The target was the coenzyme Q-binding protein COQ10 START domain-containing protein from Verrucomicrobiota.

Target sequence (possibly a single domain): MRPLNRLVGAAFGCRRRRFFFHKNAFRGTIHCSAEVAQHRWPSGFPSDAGHSMHRVNSILMQAPKIMIFETAANLELWPKILPHYRYIRFLERGHDRNLVIMAATRSGIPISWTSEQIIDRDKFEIHFHHLKAWTKGMRVVWTFSETGAGVLVAISHDLRFRLPPLAPIMNPIIGDFFIHNVANKTLHCMKAYVEARADKVTA

Starting minibinder, 71 residues: PTVEERVMAALTRLYERAVRIRDEMRAAGQDPKAPGSPAERAFGDLLRLFVQFLDGEDPERILREAQALLQ

Computed backbone of the complex, before any changes:
Amino acid sequence: MRPLNRLVGAAFGCRRRRFFFHKNAFRGTIHCSAEVAQHRWPSGFPSDAGHSMHRVNSILMQAPKIMIFETAANLELWPKILPHYRYIRFLERGHDRNLVIMAATRSGIPISWTSEQIIDRDKFEIHFHHLKAWTKGMRVVWTFSETGAGVLVAISHDLRFRLPPLAPIMNPIIGDFFIHNVANKTLHCMKAYVEARADKVTA
Amino acid sequence: PTVEERVMAALTRLYERAVRIRDEMRAAGQDPKAPGSPAERAFGDLLRLFVQFLDGEDPERILREAQALLQ
């Protein structure tokens, strides 16, 4: 059954058959246009079409960048250190690419989605692309920037939502109540974990 | 209007209700983000039905539940 596709129409319009998982999953340029790869997921819809969600959450962490990056990349660790994650189940495992079911809780409500995780070890970036469930089409990028005050860790979330009658509530529900809350909890818990580890190393 | 259109309208009204509850709590000096607070429950109910609708669960059931909450 595909009621979501009917309600969303062609809103975030990668059809499964045409959604390419090329050998370089970042490579929207090689042609995931319906293409996949890289930050340039096809958003065939201008932001002035009125119905997109964009959020950035950030925090400063006092720990080595490589320690933070490897902690964030290690999804098996997430349910152990992030209390709002119930489980993460690997459907496919790789060194730089994982396909996972991620399950979290918001206000006692269990929520799950399927994501492709791409770990770019050259750029120190971690990418997620939501492939199924209610957040299908969400693009997530983790960045890690050295500063004089520590490592700035930022998570950007982007989703184009194309149900016009729901447009007035899409950003408050998805962006504010769900994404902003969950991403802030993730950053705060991860900060506490890595800083405690960094203190032990330097002690 | 289709049942899906009625669901979308009901979800919009649930959002407006949740905002009113939040604003009333703030005016009373209460914390709308406190676990289990009326505002957290209202936004939580809204999120649950919103997710179910987008995941393609039965729109007639979702409409009934939304209408019951708006009562």

All structures and outcomes below were computed predictions, and binding was never measured.

## Step 1: Y15->M/F43->W

The double replacement Y15->M/F43->W ranked far worse than the starting design. Binder Y15, in helix 1, had rested against target I169 and P172, and binder F43, in helix 2, against target F177. With both aromatic side chains altered, the binder could not be placed reliably, and the two effects could not be separated.

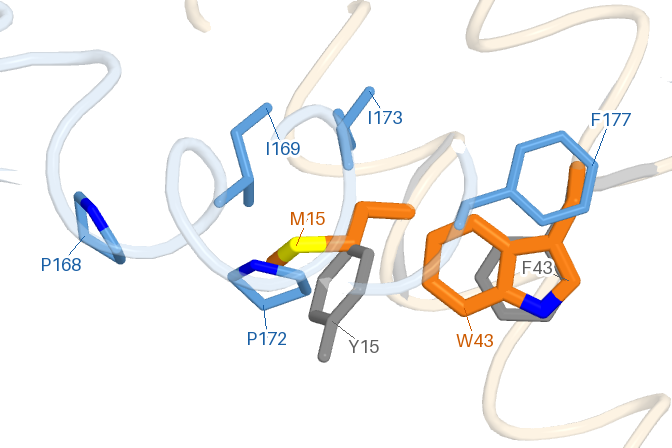
Y15->M/F43->W on the earlier pose, with old side chains in gray, new ones in orange, and target P168, I169, P172, I173 and F177 in blue. These views use one predicted model apiece and draw its polar contacts as dashes; some don't hold up in repeat predictions, and the text doesn't count them.

## Step 2: E4->D/E40->L

Predicted binding was much weaker with E4->D/E40->L. Binder E4 had no stable target contact, whereas E40 had formed a salt bridge with target R106 and a hydrogen bond to target S107. A leucine side chain can make neither, which may explain why no dependable pose emerged, although E4->D could have contributed.

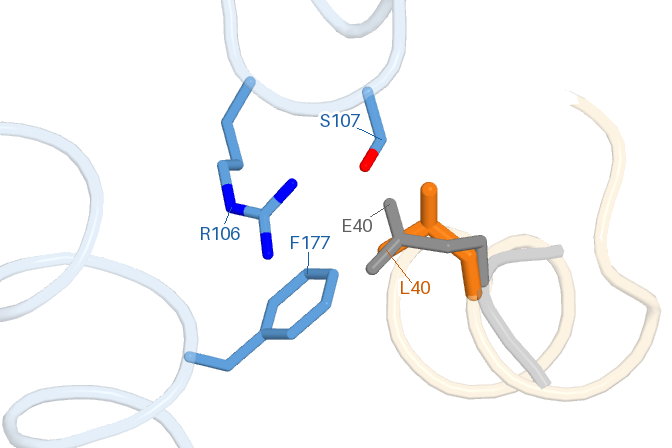
E40->L on the earlier pose, with target R106, S107 and F177.

## Step 3: K33->F/D55->N

K33->F/D55->N was expected to hurt greatly. Binder K33 lay in a loop without a consistent target partner, while D55, in helix 2, had leaned on target W134 and hydrogen-bonded to its backbone. The variant's position was too uncertain to show which replacement was responsible.

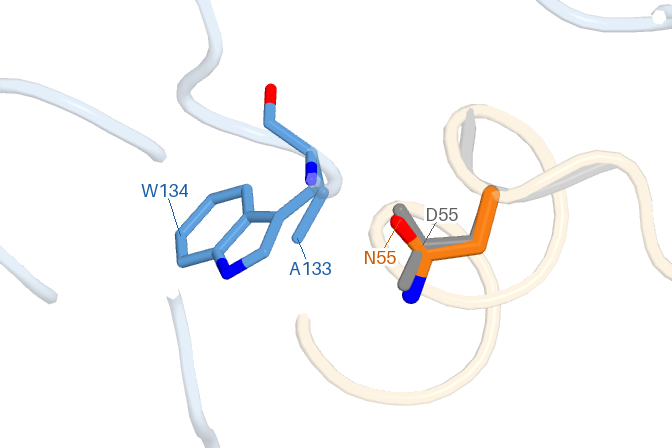
D55->N on the earlier pose, beside target A133 and W134.

## Step 4: E4->W

With E4->W, the modelled interaction became much weaker. Neither side chain at this helix 1 position engaged the target steadily, but the pose shifted. Binder L47 exchanged target W134 for F178, and binder D55 lost its hydrogen bond to the W134 backbone. The bulky indole therefore seemed to act indirectly, by changing how the binder sat.

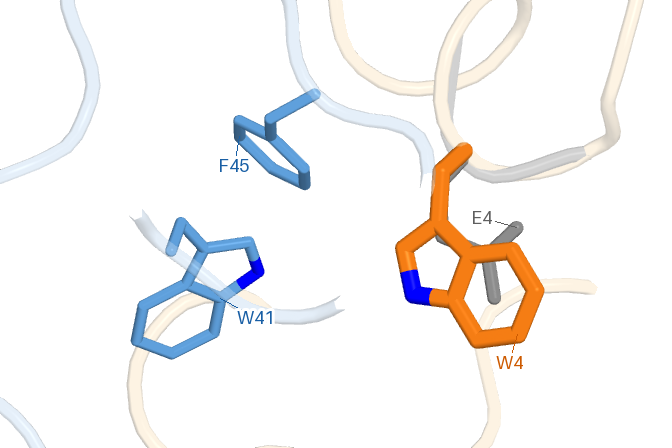
E4->W in the new pose, with target W41 and F45.

## Step 5: Y15->F/E40->T

Y15->F/E40->T ranked far worse than the running best and gave no trustworthy pose. Phenylalanine kept the ring that had met target I169 and P172 but lacked the hydroxyl, and threonine lacked the charge that had paired with target R106. Either loss could have mattered.

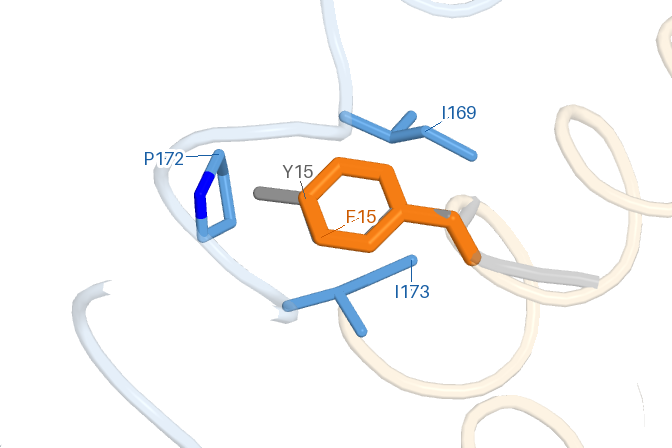
Y15->F on the earlier pose, near target I169, P172 and I173.

## Step 6: Y15->M

On its own, Y15->M made predicted binding far weaker, so F43->W had not been needed for a decline like that in step 1. The binder's placement was again uncertain. A flexible methionine probably covered target I169 and P172 less well than the broad, rigid tyrosine ring.

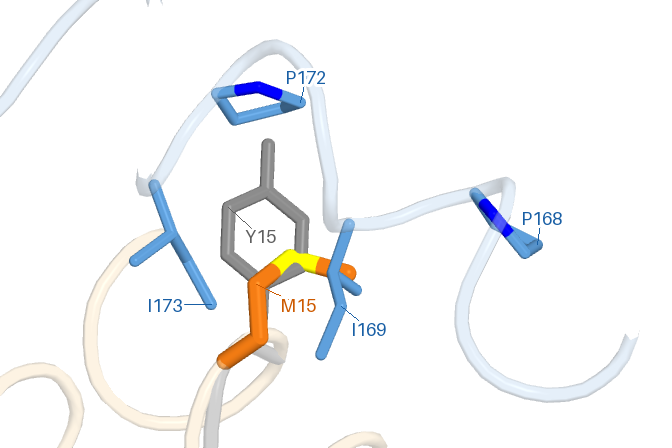
Y15->M on the earlier pose, with target P168, I169, P172 and I173.

## Step 7: E4->R/Y15->Q

The pair E4->R/Y15->Q was expected to hurt severely, and no reliable complex was predicted. Glutamine offered a polar amide to the nonpolar target residues I169 and P172, a plausible mismatch. The charge reversal at binder position 4, previously without a steady contact, was not tested separately.

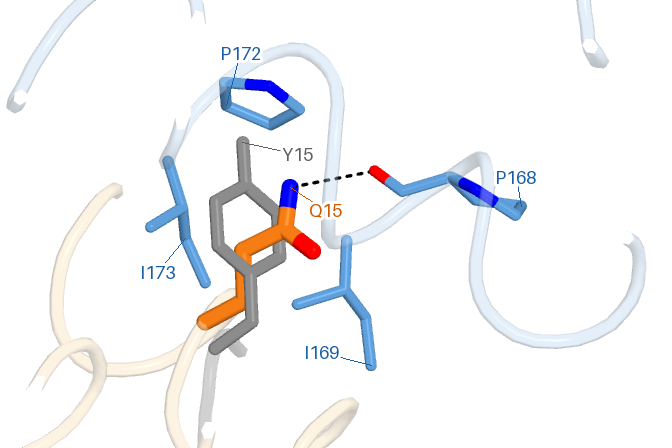
Y15->Q beside target P168, I169, P172 and I173.

## Step 8: M8->Y

M8->Y ranked worse, leaving the starting design as the running best. Tyrosine at this helix 1 position met target P165 and L166, as methionine had. However, the binder moved, and its L47 lost contact with target I111 and W134, suggesting that the stiff ring was accommodated at the expense of helix 2.

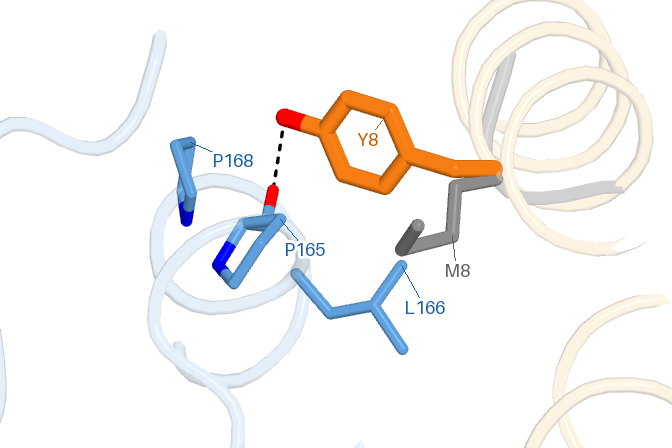
M8->Y in the new pose, with target P165, L166 and P168.

## Step 9: L46->V/D55->N

Predicted binding was stronger with L46->V/D55->N, and both helix 2 replacements entered the running best. Binder V46 still touched target I173, and N55 preserved the packing and backbone hydrogen bond at target W134. Binder Y15 and L47 now also reached target I173, while L47 gained target F178 and lost W134.

The smaller valine may have let its neighbours close around target I173, although neither replacement was isolated. D55->N was evidently tolerable here, which pointed toward K33->F, or that particular pairing, as the problem in step 3.

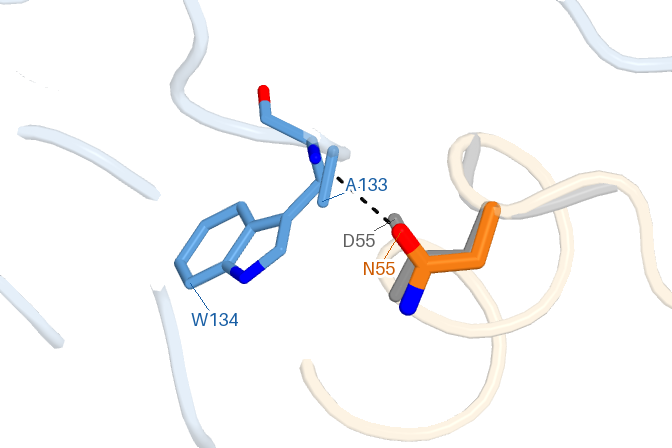
D55->N in the new pose, next to target A133 and W134.

## Step 10: L11->R

L11->R ranked far worse than the new running best. Binder L11, in helix 1, had lain against target L166, and the variant had no well-defined pose. Burying a charged group against this hydrophobic residue would probably cost hydration without a compensating interaction.

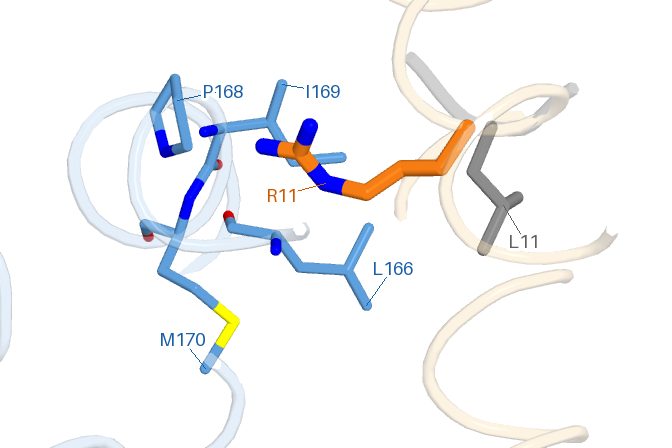
L11->R on the earlier pose, with target L166, P168, I169 and M170.

## Step 11: G44->M

After G44->M, the modelled interaction was much weaker. Binder G44, in helix 2, had only grazed target I109 and F177. Its lack of a side chain may have allowed the helix to approach closely, leaving no room for methionine, but the variant's placement was too doubtful to confirm a clash.

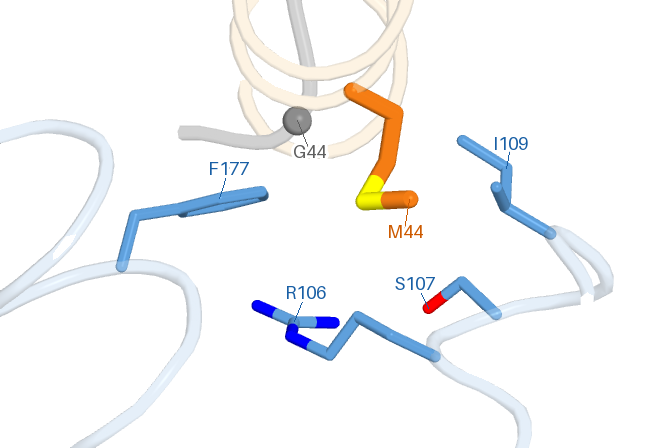
G44->M with target R106, S107, I109 and F177.

## Step 12: V51->A

The replacement V51->A was expected to hurt substantially. Binder V51, in helix 2, had sat against target W134, and with alanine no convincing pose was found. A lone methyl group was probably too small to supply the hydrophobic surface that the branched valine had offered the tryptophan.

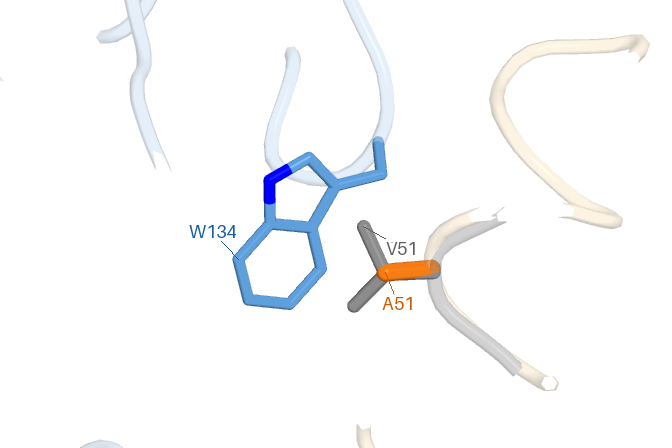
V51->A on the earlier pose, beside target W134.

## Step 13: N55->W

N55->W gave far weaker predicted binding and left the binder's position unresolved. Binder N55 had both touched target W134 and hydrogen-bonded to its backbone. The much larger tryptophan was unlikely to reproduce that geometry, which aspartate and asparagine had each achieved.

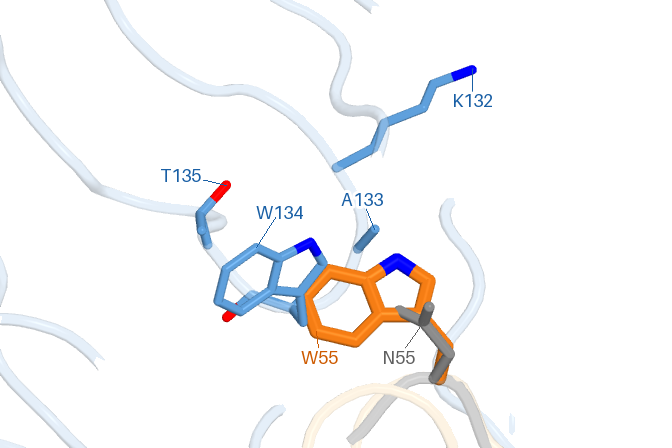
N55->W on the earlier pose, with target K132, A133, W134 and T135.

## Step 14: M8->Q/T12->I

M8->Q/T12->I ranked better, and both helix 1 replacements were carried forward. Binder Q8, flexible and similar in length to methionine, kept the contacts with target P165 and L166. Binder T12 had only brushed target P165, L166 and I169, whereas I12 settled against L166, P168 and I169. The added nonpolar surface may have helped, but the gain could be assigned only to the pair.

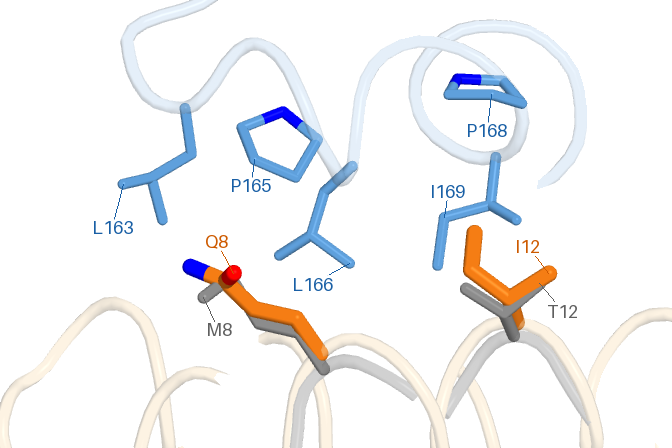
M8->Q/T12->I with target L163, P165, L166, P168 and I169.

## Step 15: I12->F/E60->A

The modelled interaction grew weaker with I12->F/E60->A, and neither replacement was kept. Binder F12 retained isoleucine's partners and added target P165, while binder Q8 lost that same contact, so the ring may have displaced its neighbour. Binder position 60, in helix 3, had no persistent target contact before or after, but an indirect effect remained possible.

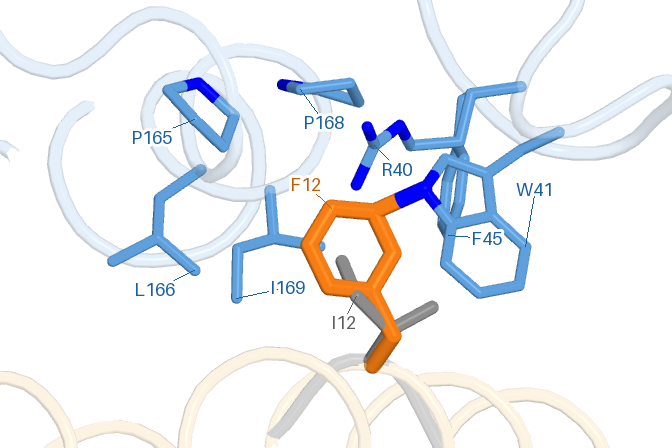
I12->F in the new pose, with target residues including P165, L166, P168 and I169.

## Step 16: F50->L

F50->L was expected to help, and the variant became the running best. This helix 2 position kept target I169, M170, I173 and I174 but no longer reached L166. Binder L54 gained target M170, while binder I12 lost target L166, P168 and I169. Leucine may have fitted the hydrophobic patch more comfortably than the ring, although the contacts alone did not explain the improvement.

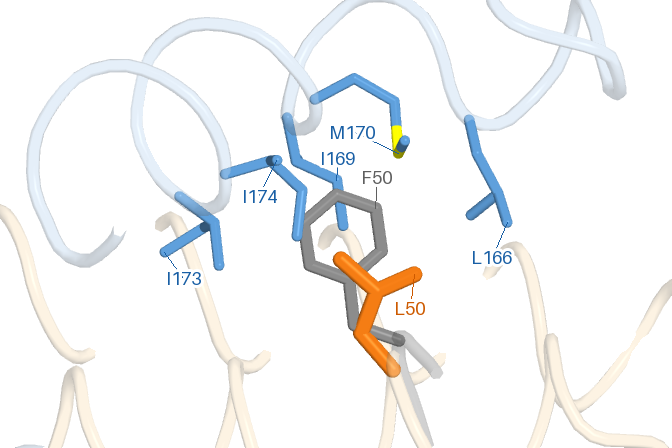
F50->L among target L166, I169, M170, I173 and I174.

## Final design and target preferences

The best design overall carried M8->Q/T12->I/L46->V/F50->L/D55->N. It ranked far better than the start, and its interface was predicted with confidence.

Final sequence: PTVEERVQAALIRLYERAVRIRDEMRAAGQDPKAPGSPAERAFGDVLRLLVQFLNGEDPERILREAQALLQ

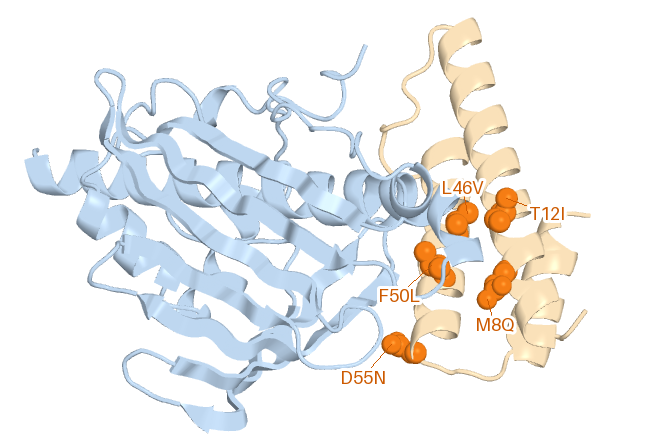
The final complex, with the target in pale blue, the binder in pale orange and side chains differing from the start as orange spheres.

The predictions favored hydrophobic coverage of the target's helical surface from P165 to F178. Binder helix 2 supplied much of it through F43, V46, L47, L50, F53 and L54, with leucine preferred over phenylalanine at position 50. Binder helix 1 added L11 against target L166 and Y15 against target I169, P172 and I173. A flexible side chain appeared to suit binder position 8, whereas the value of I12 remained uncertain once its contacts disappeared.

At target W134, the favored binders presented nonpolar V51 and L54 together with a small hydrogen-bonding residue at position 55. They also kept E40 opposite target R106 and S107, although this glutamate was replaced only in pairs. The predictions argued against arginine at binder position 11, methionine at 15, trimming V51, filling the space at G44, and large aromatic side chains at positions 4, 8 and 55.